The target was the YCII-related domain-containing protein of Lentilactobacillus farraginis DSM 18382 = JCM 14108.

Target sequence: MFFFSLTYKKPISEVEKFLDKHNQYLDSFYQSGHFIFSGRKEPRIGGVILCKANSLKEAENIYHNDPFYKNKIADYNVIEFTPTKANALFKKII

Starting minibinder sequence: SEQAEEDRREIRAAREIARELQSMLDAMRARRARGEGPRTPEERREREENMAFLEAFKAWLADNIEELRRRLAS

This is the structural model for those sequences.
Amino acid sequence: MFFFSLTYKKPISEVEKFLDKHNQYLDSFYQSGHFIFSGRKEPRIGGVILCKANSLKEAENIYHNDPFYKNKIADYNVIEFTPTKANALFKKII
Amino acid sequence: SEQAEEDRREIRAAREIARELQSMLDAMRARRARGEGPRTPEERREREENMAFLEAFKAWLADNIEELRRRLAS
């Protein structure tokens, strides 16, 4: 499991230019089953993504596809987490 | 041991994630209390759904930390 914390490096006006492409990236990885959750921070300084991947290398390949990463709109901080226990809420997701 | 060191790393990772989730929830709650942020009923509903997921995720991380602490103590 991988937690992606995104921090915007550019003004919101620049972020808005890539937002549709970023949303297409999110949709692709939701459809593949890699993305479990994504949410915007308040105030709007970045976002978070919960990602299921089999290795750090796979997780890196995934977020390297983000137009925000490619265009230096956002930096990714990545935290690997390996759940030792599931509960009923997360069994269907994890 | 190598297993014990891995378990300690996992606790640190889960705690780091939980701290970020708590910071997000605190900011979202403070803005909600001031009537700030999302302007439409649909956007407010999305905020509530996101907060609920973040709370559940934080609780799940806490359960995992407690399990790992129990393993390290045994």
């Amino acid at each position: 499991m991988f937690f992606f914390s995104l921090t915007y490096k550019k003004p919101i006006s620049e972020v808005e230019k890539f937002l549709d492409k970023h949303n297409q990236y999110l949709d692709s990885f939701y459809q593949s089953g890699h993305f479990i959750f994504s949410g915007r921070k308040e105030p709007r300084i970045g976002g978070v993504i919960l990602c299921k991947a089999n290795s750090l290398k796979e997780a890196e390949n995934i977020y390297h596809n983000d137009p925000f990463y490619k265009n230096k709109i956002a930096d990714y901080n990545v935290i690997e987490f390996t759940p030792t226990k599931a509960n009923a809420l997360f069994k269907k997701i994890i | 041991s190598e297993q014990a060191e891995e378990d300690r790393r996992e606790i640190r990772a889960a705690r780091e994630i939980a701290r970020e989730l708590q910071s997000m929830l605190d900011a979202m709650r403070a803005r909600r209390a001031r009537g700030e942020g999302p302007r439409t009923p649909e956007e407010r509903r999305e905020r509530e759904e996101n907060m609920a997921f973040l709370e559940a995720f934080k609780a799940w991380l806490a359960d995992n930390i407690e399990e790992l602490r129990r393993r390290l103590a045994s």

All structures and effects on binding described here were computational predictions, not measurements.

## Round 1: Ile17Phe

The Ile17Phe mutation sharply lowered predicted binding relative to the starting design, which remained the current lead. In the binder's first helix, Ile17 had rested against the target's strand residues Phe3, Ile79 and Phe81. The variant could not be placed reliably on the target. Phenylalanine is also hydrophobic, but its larger, rigid ring probably did not fit the space isoleucine had filled.

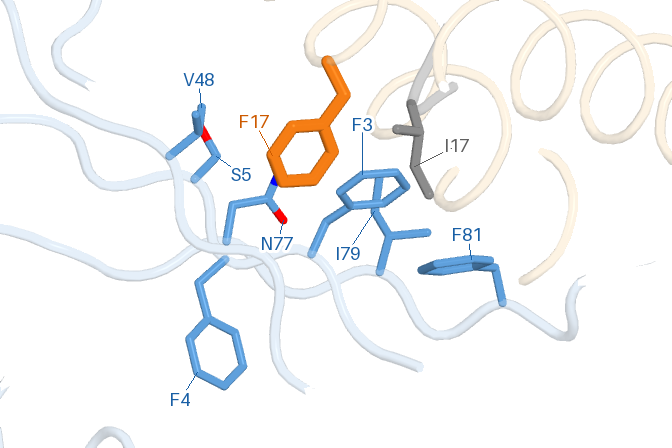
Ile17Phe near target Phe3, Ile79 and Phe81, with the old side chain gray, the new one orange and target residues blue. Dashes in these pictures mark polar contacts in a single prediction; the description keeps to bonds found in a majority of the models.

## Round 2: Glu20Thr/Leu54Phe

The Glu20Thr/Leu54Phe variant was expected to bind far more weakly than the current lead. Binder Glu20 had lain against target Phe3, hydrogen-bonded to Ser5 and formed a salt bridge with Lys41, while Leu54, in the second helix, had touched target Phe37. No dependable complex emerged. Threonine lacks glutamate's reach and charge, and phenylalanine may have crowded Phe37, but the two effects could not be separated.

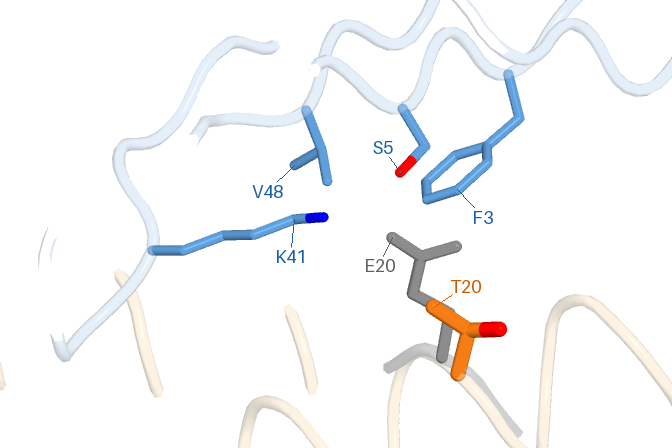
Glu20Thr near target Phe3, Ser5 and Lys41, with the variant overlaid on the earlier pose.

## Round 3: Asn64Glu

For the binder carrying Asn64Glu, predicted association was disfavored relative to the current lead. Asn64, in the second helix, had packed against Pro83 and Lys85 of a target loop, hydrogen-bonding to Thr84 and the backbone of both Thr84 and Lys85. Glutamate retained only the Thr84 interactions, and binder Ala56 lost target Phe90. An amide both donates and accepts hydrogen bonds, which probably suited this backbone better than a longer carboxylate that only accepts them.

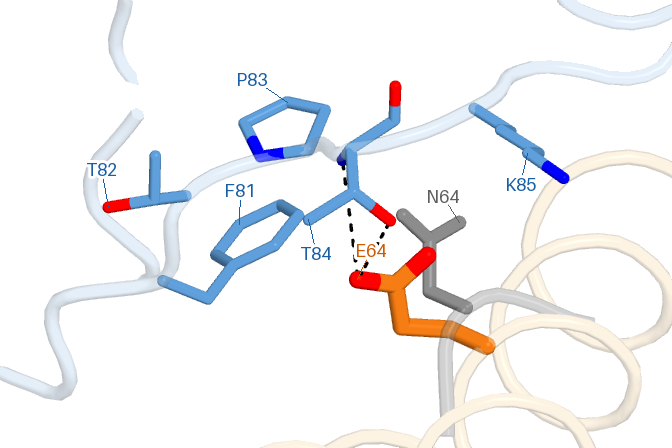
Asn64Glu beside target Pro83, Thr84 and Lys85.

## Round 4: Phe53Ile

Modelled binding by the Phe53Ile variant trailed that of the current lead by a wide margin. From the second helix, Phe53 had spanned a hydrophobic target patch formed by Ile36, Phe37, Leu50, Phe90 and Ile93. Isoleucine reached only Phe37, suggesting that a smaller, branched side chain could not cover the same surface.

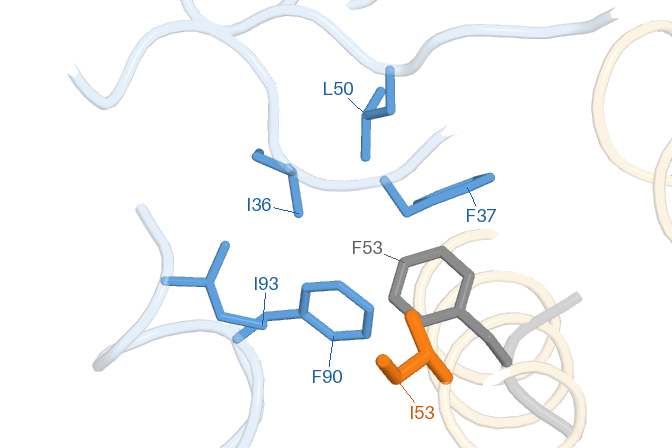
Phe53Ile among target Ile36, Phe37, Leu50, Phe90 and Ile93.

## Round 5: Glu16Gln/Leu61Val

Following Glu16Gln/Leu61Val, the target was predicted to be bound much less well than by the current lead. Binder Glu16 had leaned on target Ile79, and Leu61 on target Phe81. The variant's position on the target was uncertain. Glutamine removes a charge, whereas valine shortens the side chain and favors helices less than leucine does, so either substitution could have contributed.

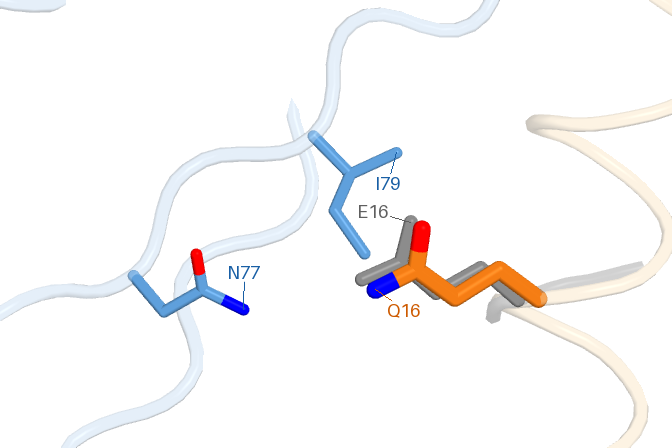
Glu16Gln near target Asn77 and Ile79, with the variant superimposed on the earlier pose.

## Round 6: Ala56Glu

With Ala56Glu, computed binding went up, and this variant became the current lead. Ala56, in the second helix, had touched the target's loop residues Leu89 and Phe90, whereas glutamate touched only Phe90. The contacts did not explain the gain. Glutamate may have suited the interface rim by laying its methylene groups against the target while leaving its charge in water.

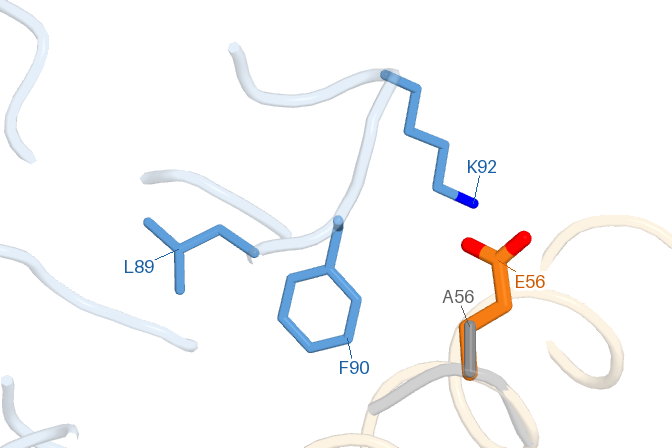
Ala56Glu near target Leu89, Phe90 and Lys92.

## Round 7: Phe53Leu

The Phe53Leu variant was expected to show much weaker binding than the current lead. Leucine kept target Phe37 but gave up the phenyl ring's contacts with Leu50, Phe90 and Ile93. Binder Phe57 gained contact with Phe37 as Asn50 lost it. Together with round 4, this implied that the patch needed the breadth of a ring as well as hydrophobicity.

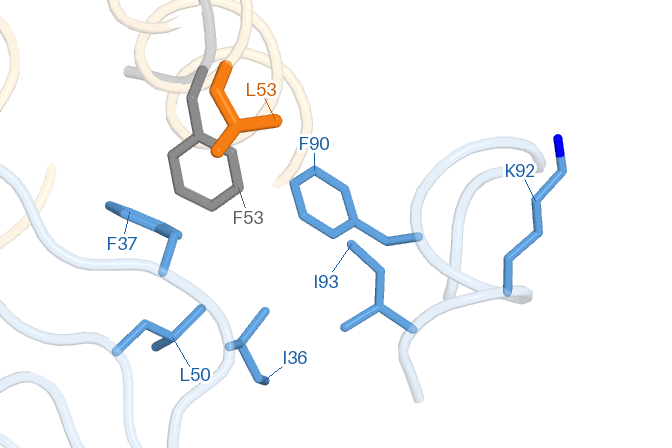
Phe53Leu with target Phe37, Leu50, Phe90 and Ile93.

## Round 8: Ile17Glu/Glu20Val

For the binder carrying Ile17Glu/Glu20Val, modelled association was strongly disfavored relative to the current lead, and no trustworthy binding mode was found. The pair put a charge where isoleucine had met target Phe3, Ile79 and Phe81, and removed the carboxylate that had engaged target Ser5 and Lys41. Both changes plausibly mismatched the surface, although their individual costs were unknown.

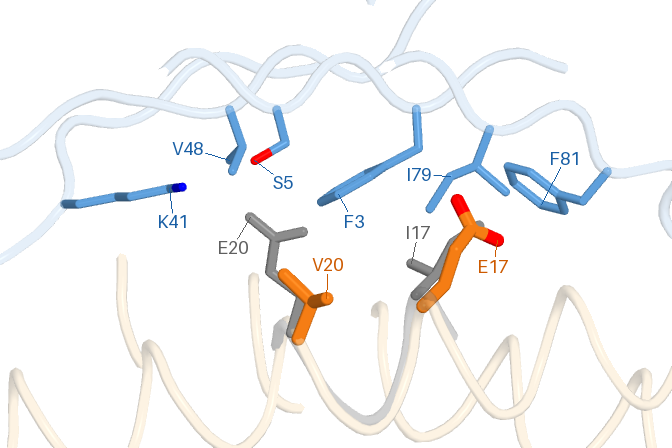
Ile17Glu/Glu20Val near target Phe3, Ser5, Lys41, Ile79 and Phe81, with the variant overlaid on the earlier pose.

## Round 9: Glu56Leu

Predicted binding by the Glu56Leu variant fell short of that of the current lead, so Glu56 was retained. Leucine exchanged glutamate's contact with target Phe90 for one with Ile93. Since glutamate had now outperformed both alanine and leucine, this position appeared to favor a polar or acidic side chain despite its hydrophobic neighbors on the target.

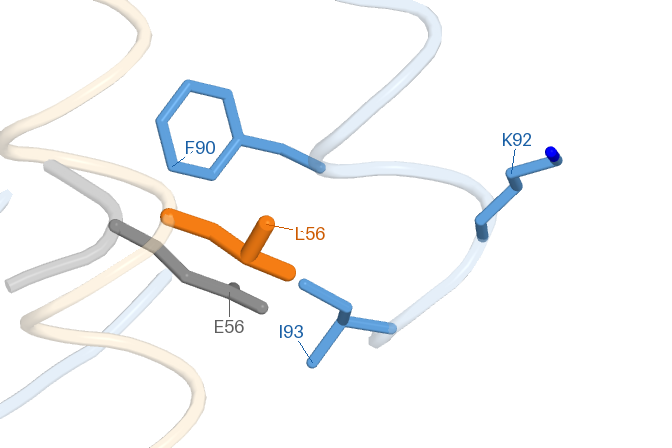
Glu56Leu near target Phe90, Lys92 and Ile93.

## Round 10: Glu67Ser

Following Glu67Ser, the target was expected to be bound far less well than by the current lead. Both residues, late in the second helix, merely grazed target Thr84, so direct contacts offered little explanation. Elsewhere, binder Leu68 lost Thr84 and Phe53 gained target Leu89. Serine's lower helix propensity may have unsettled this end of the binder.

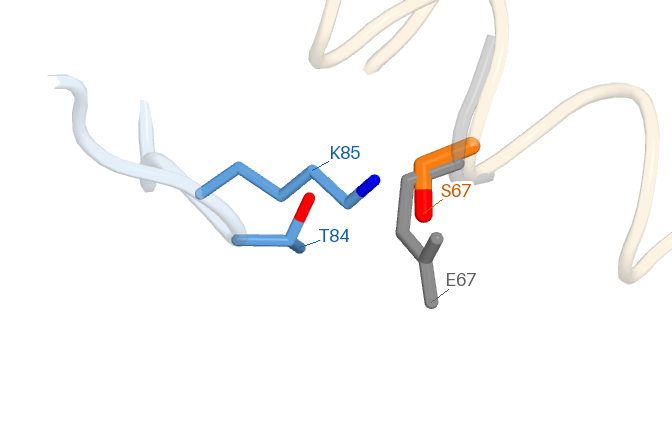
Glu67Ser beside target Thr84 and Lys85.

## Round 11: Glu10Lys

Glu10Lys produced a steep fall in predicted binding against the current lead. Glu10, early in the first helix, had packed against target Thr82 and hydrogen-bonded to its backbone. Lysine only brushed Phe81, Thr82 and Thr84, while binder Trp60 gained target Met1 and Met24 lost target Lys41. The backbone probably required a hydrogen-bond acceptor, which lysine's side chain cannot supply.

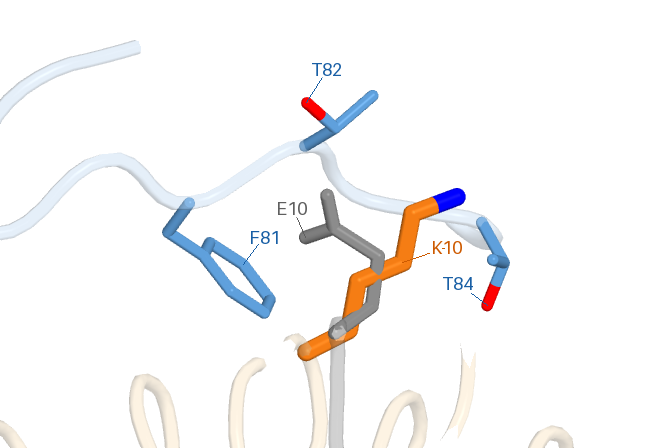
Glu10Lys near target Phe81, Thr82 and Thr84.

## Round 12: Glu10Asn/Trp60Phe

The Glu10Asn/Trp60Phe variant was predicted to bind more strongly than the current lead and replaced it, carrying Glu56 forward. Asn10 preserved the packing and backbone hydrogen bond with target Thr82 and added contact with Phe81. In the second helix, Phe60 kept tryptophan's contacts with target Pro83 and Phe90 but traded Phe81 for Met1 and Ala86. Binder Phe57 also reached Met1, while Ile17 lost Phe81. The smaller ring may have let the helix settle differently, but neither mutation could be credited alone.

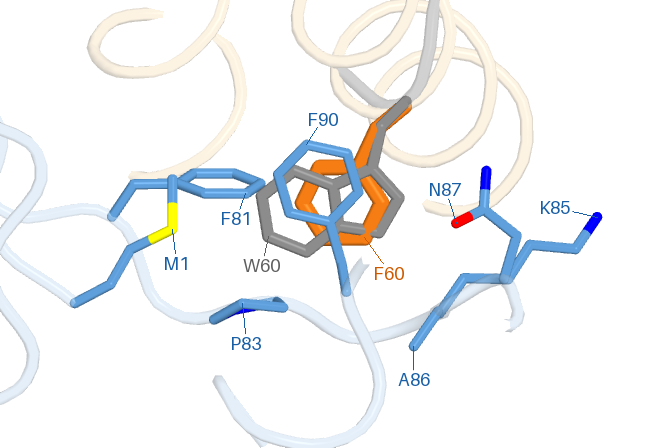
Trp60Phe among target Met1, Phe81, Pro83, Ala86 and Phe90.

## Round 13: Arg31Ser/Leu61Phe

For the binder carrying Arg31Ser/Leu61Phe, computed association was less favorable than for the current lead. Arg31, late in the first helix, had packed against target Glu42 and formed a salt bridge with it, whereas serine scarcely reached it. Phe61 kept target Phe81 and added Met1. Binder Phe60 gained Phe81, and Asn50 lost target Phe37. Reduced contact with Glu42 or crowding by the new ring could each have explained the decline.

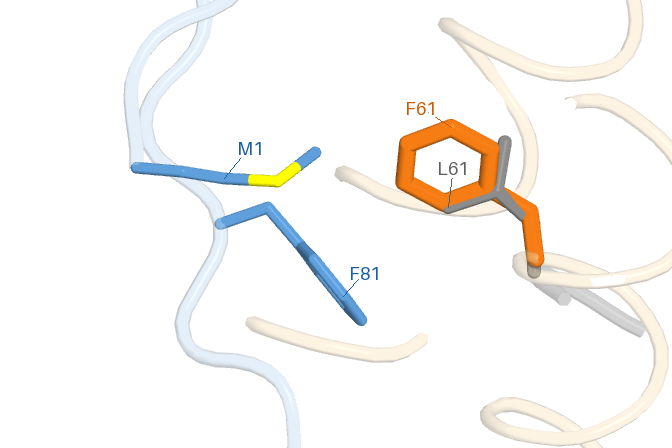
Leu61Phe beside target Met1 and Phe81.

## Round 14: Asn10Phe/Met24Glu

Modelled binding by the Asn10Phe/Met24Glu variant lagged far behind that of the current lead, and its placement was unreliable. Phenylalanine could not reproduce Asn10's side-chain hydrogen bond to the backbone of target Thr82. In the same helix, Met24 had rested on target Lys41 and Val48, and a carboxylate might have been poorly tolerated beside the valine. The responsible mutation was not isolated.

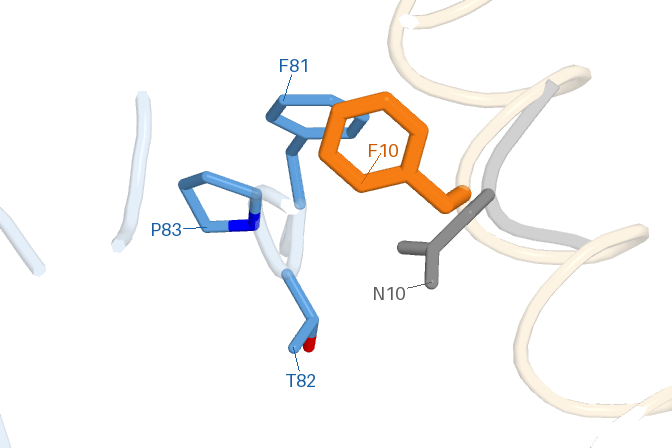
Asn10Phe near target Phe81, Thr82 and Pro83, with the variant superimposed on the earlier pose.

## Round 15: Arg71Lys

Following Arg71Lys, the target was expected to be bound about as well as by the current lead, which was kept. Near the binder's C-terminus, Arg71 had only skimmed target Thr84, and lysine made no persistent contact. Binder Ala27 gained target Glu42, while Met28 lost Glu42 and Met24 lost target Lys41. A charge-conserving exchange at the periphery apparently mattered little.

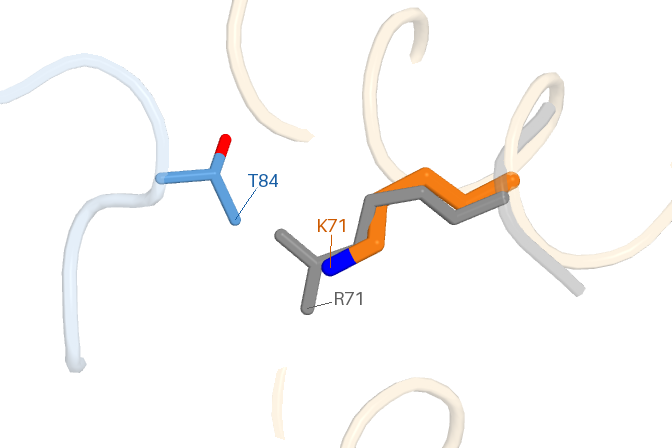
Arg71Lys near target Thr84.

## Round 16: Arg31Tyr

With Arg31Tyr, predicted binding rose, and the variant became the current lead. Tyrosine gave up arginine's salt bridge with target Glu42 but still packed against that residue and extended to Pro43. Aromatic rings pack well against proline, which may have outweighed an exposed ion pair. In this complex, binder Arg47 also formed a salt bridge with Glu42.

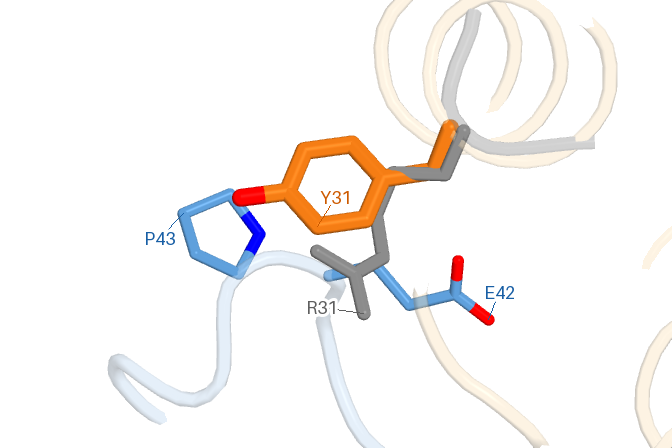
Arg31Tyr beside target Glu42 and Pro43.

## The resulting design and the target's preferences

The best design carried Glu10Asn/Arg31Tyr/Ala56Glu/Trp60Phe. It had a confidently modelled interface and was predicted to bind far better than the starting design.

Final sequence: SEQAEEDRRNIRAAREIARELQSMLDAMRAYRARGEGPRTPEERREREENMAFLEEFKAFLADNIEELRRRLAS

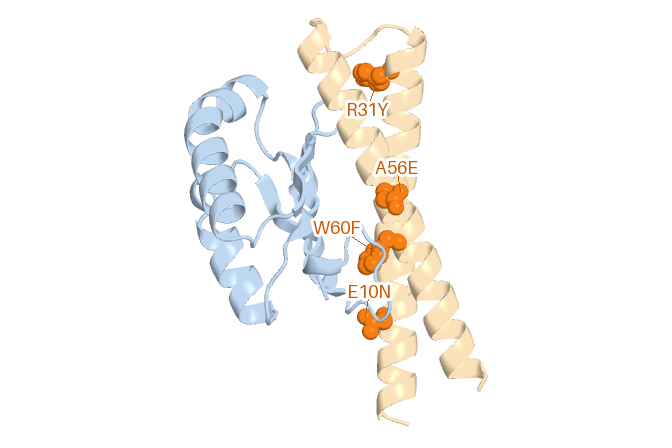
The whole final complex, with the target pale blue, the binder pale orange and side chains that differ from the start as orange spheres.

The predictions favored a closely fitted hydrophobic center. Binder position 53 needed an aromatic ring across target Phe37, Leu50 and Phe90, and position 17 preferred isoleucine to a ring against target Phe3 and Ile79. Binder Leu21, Met24, Leu54, Phe57, Phe60 and Leu61 completed this surface, although none was tested alone.

Around that center, the favored side chains were polar groups able to engage the target's backbone: an acceptor such as asparagine at binder position 10 for Thr82, and asparagine at 64 for Thr84 and Lys85. Binder Glu20 matched target Ser5 and Lys41, though it was only replaced alongside other mutations. At the rim, the predictions favored glutamate at position 56 and tyrosine at 31, the latter against target Glu42 and Pro43.

The changes to avoid, according to the predictions, were smaller aliphatic residues at binder position 53, added bulk at 17, lysine at 10, glutamate at 64 and leucine at 56. Serine at 67 was also strongly disfavored, showing that a residue with almost no target contact was not necessarily free to change.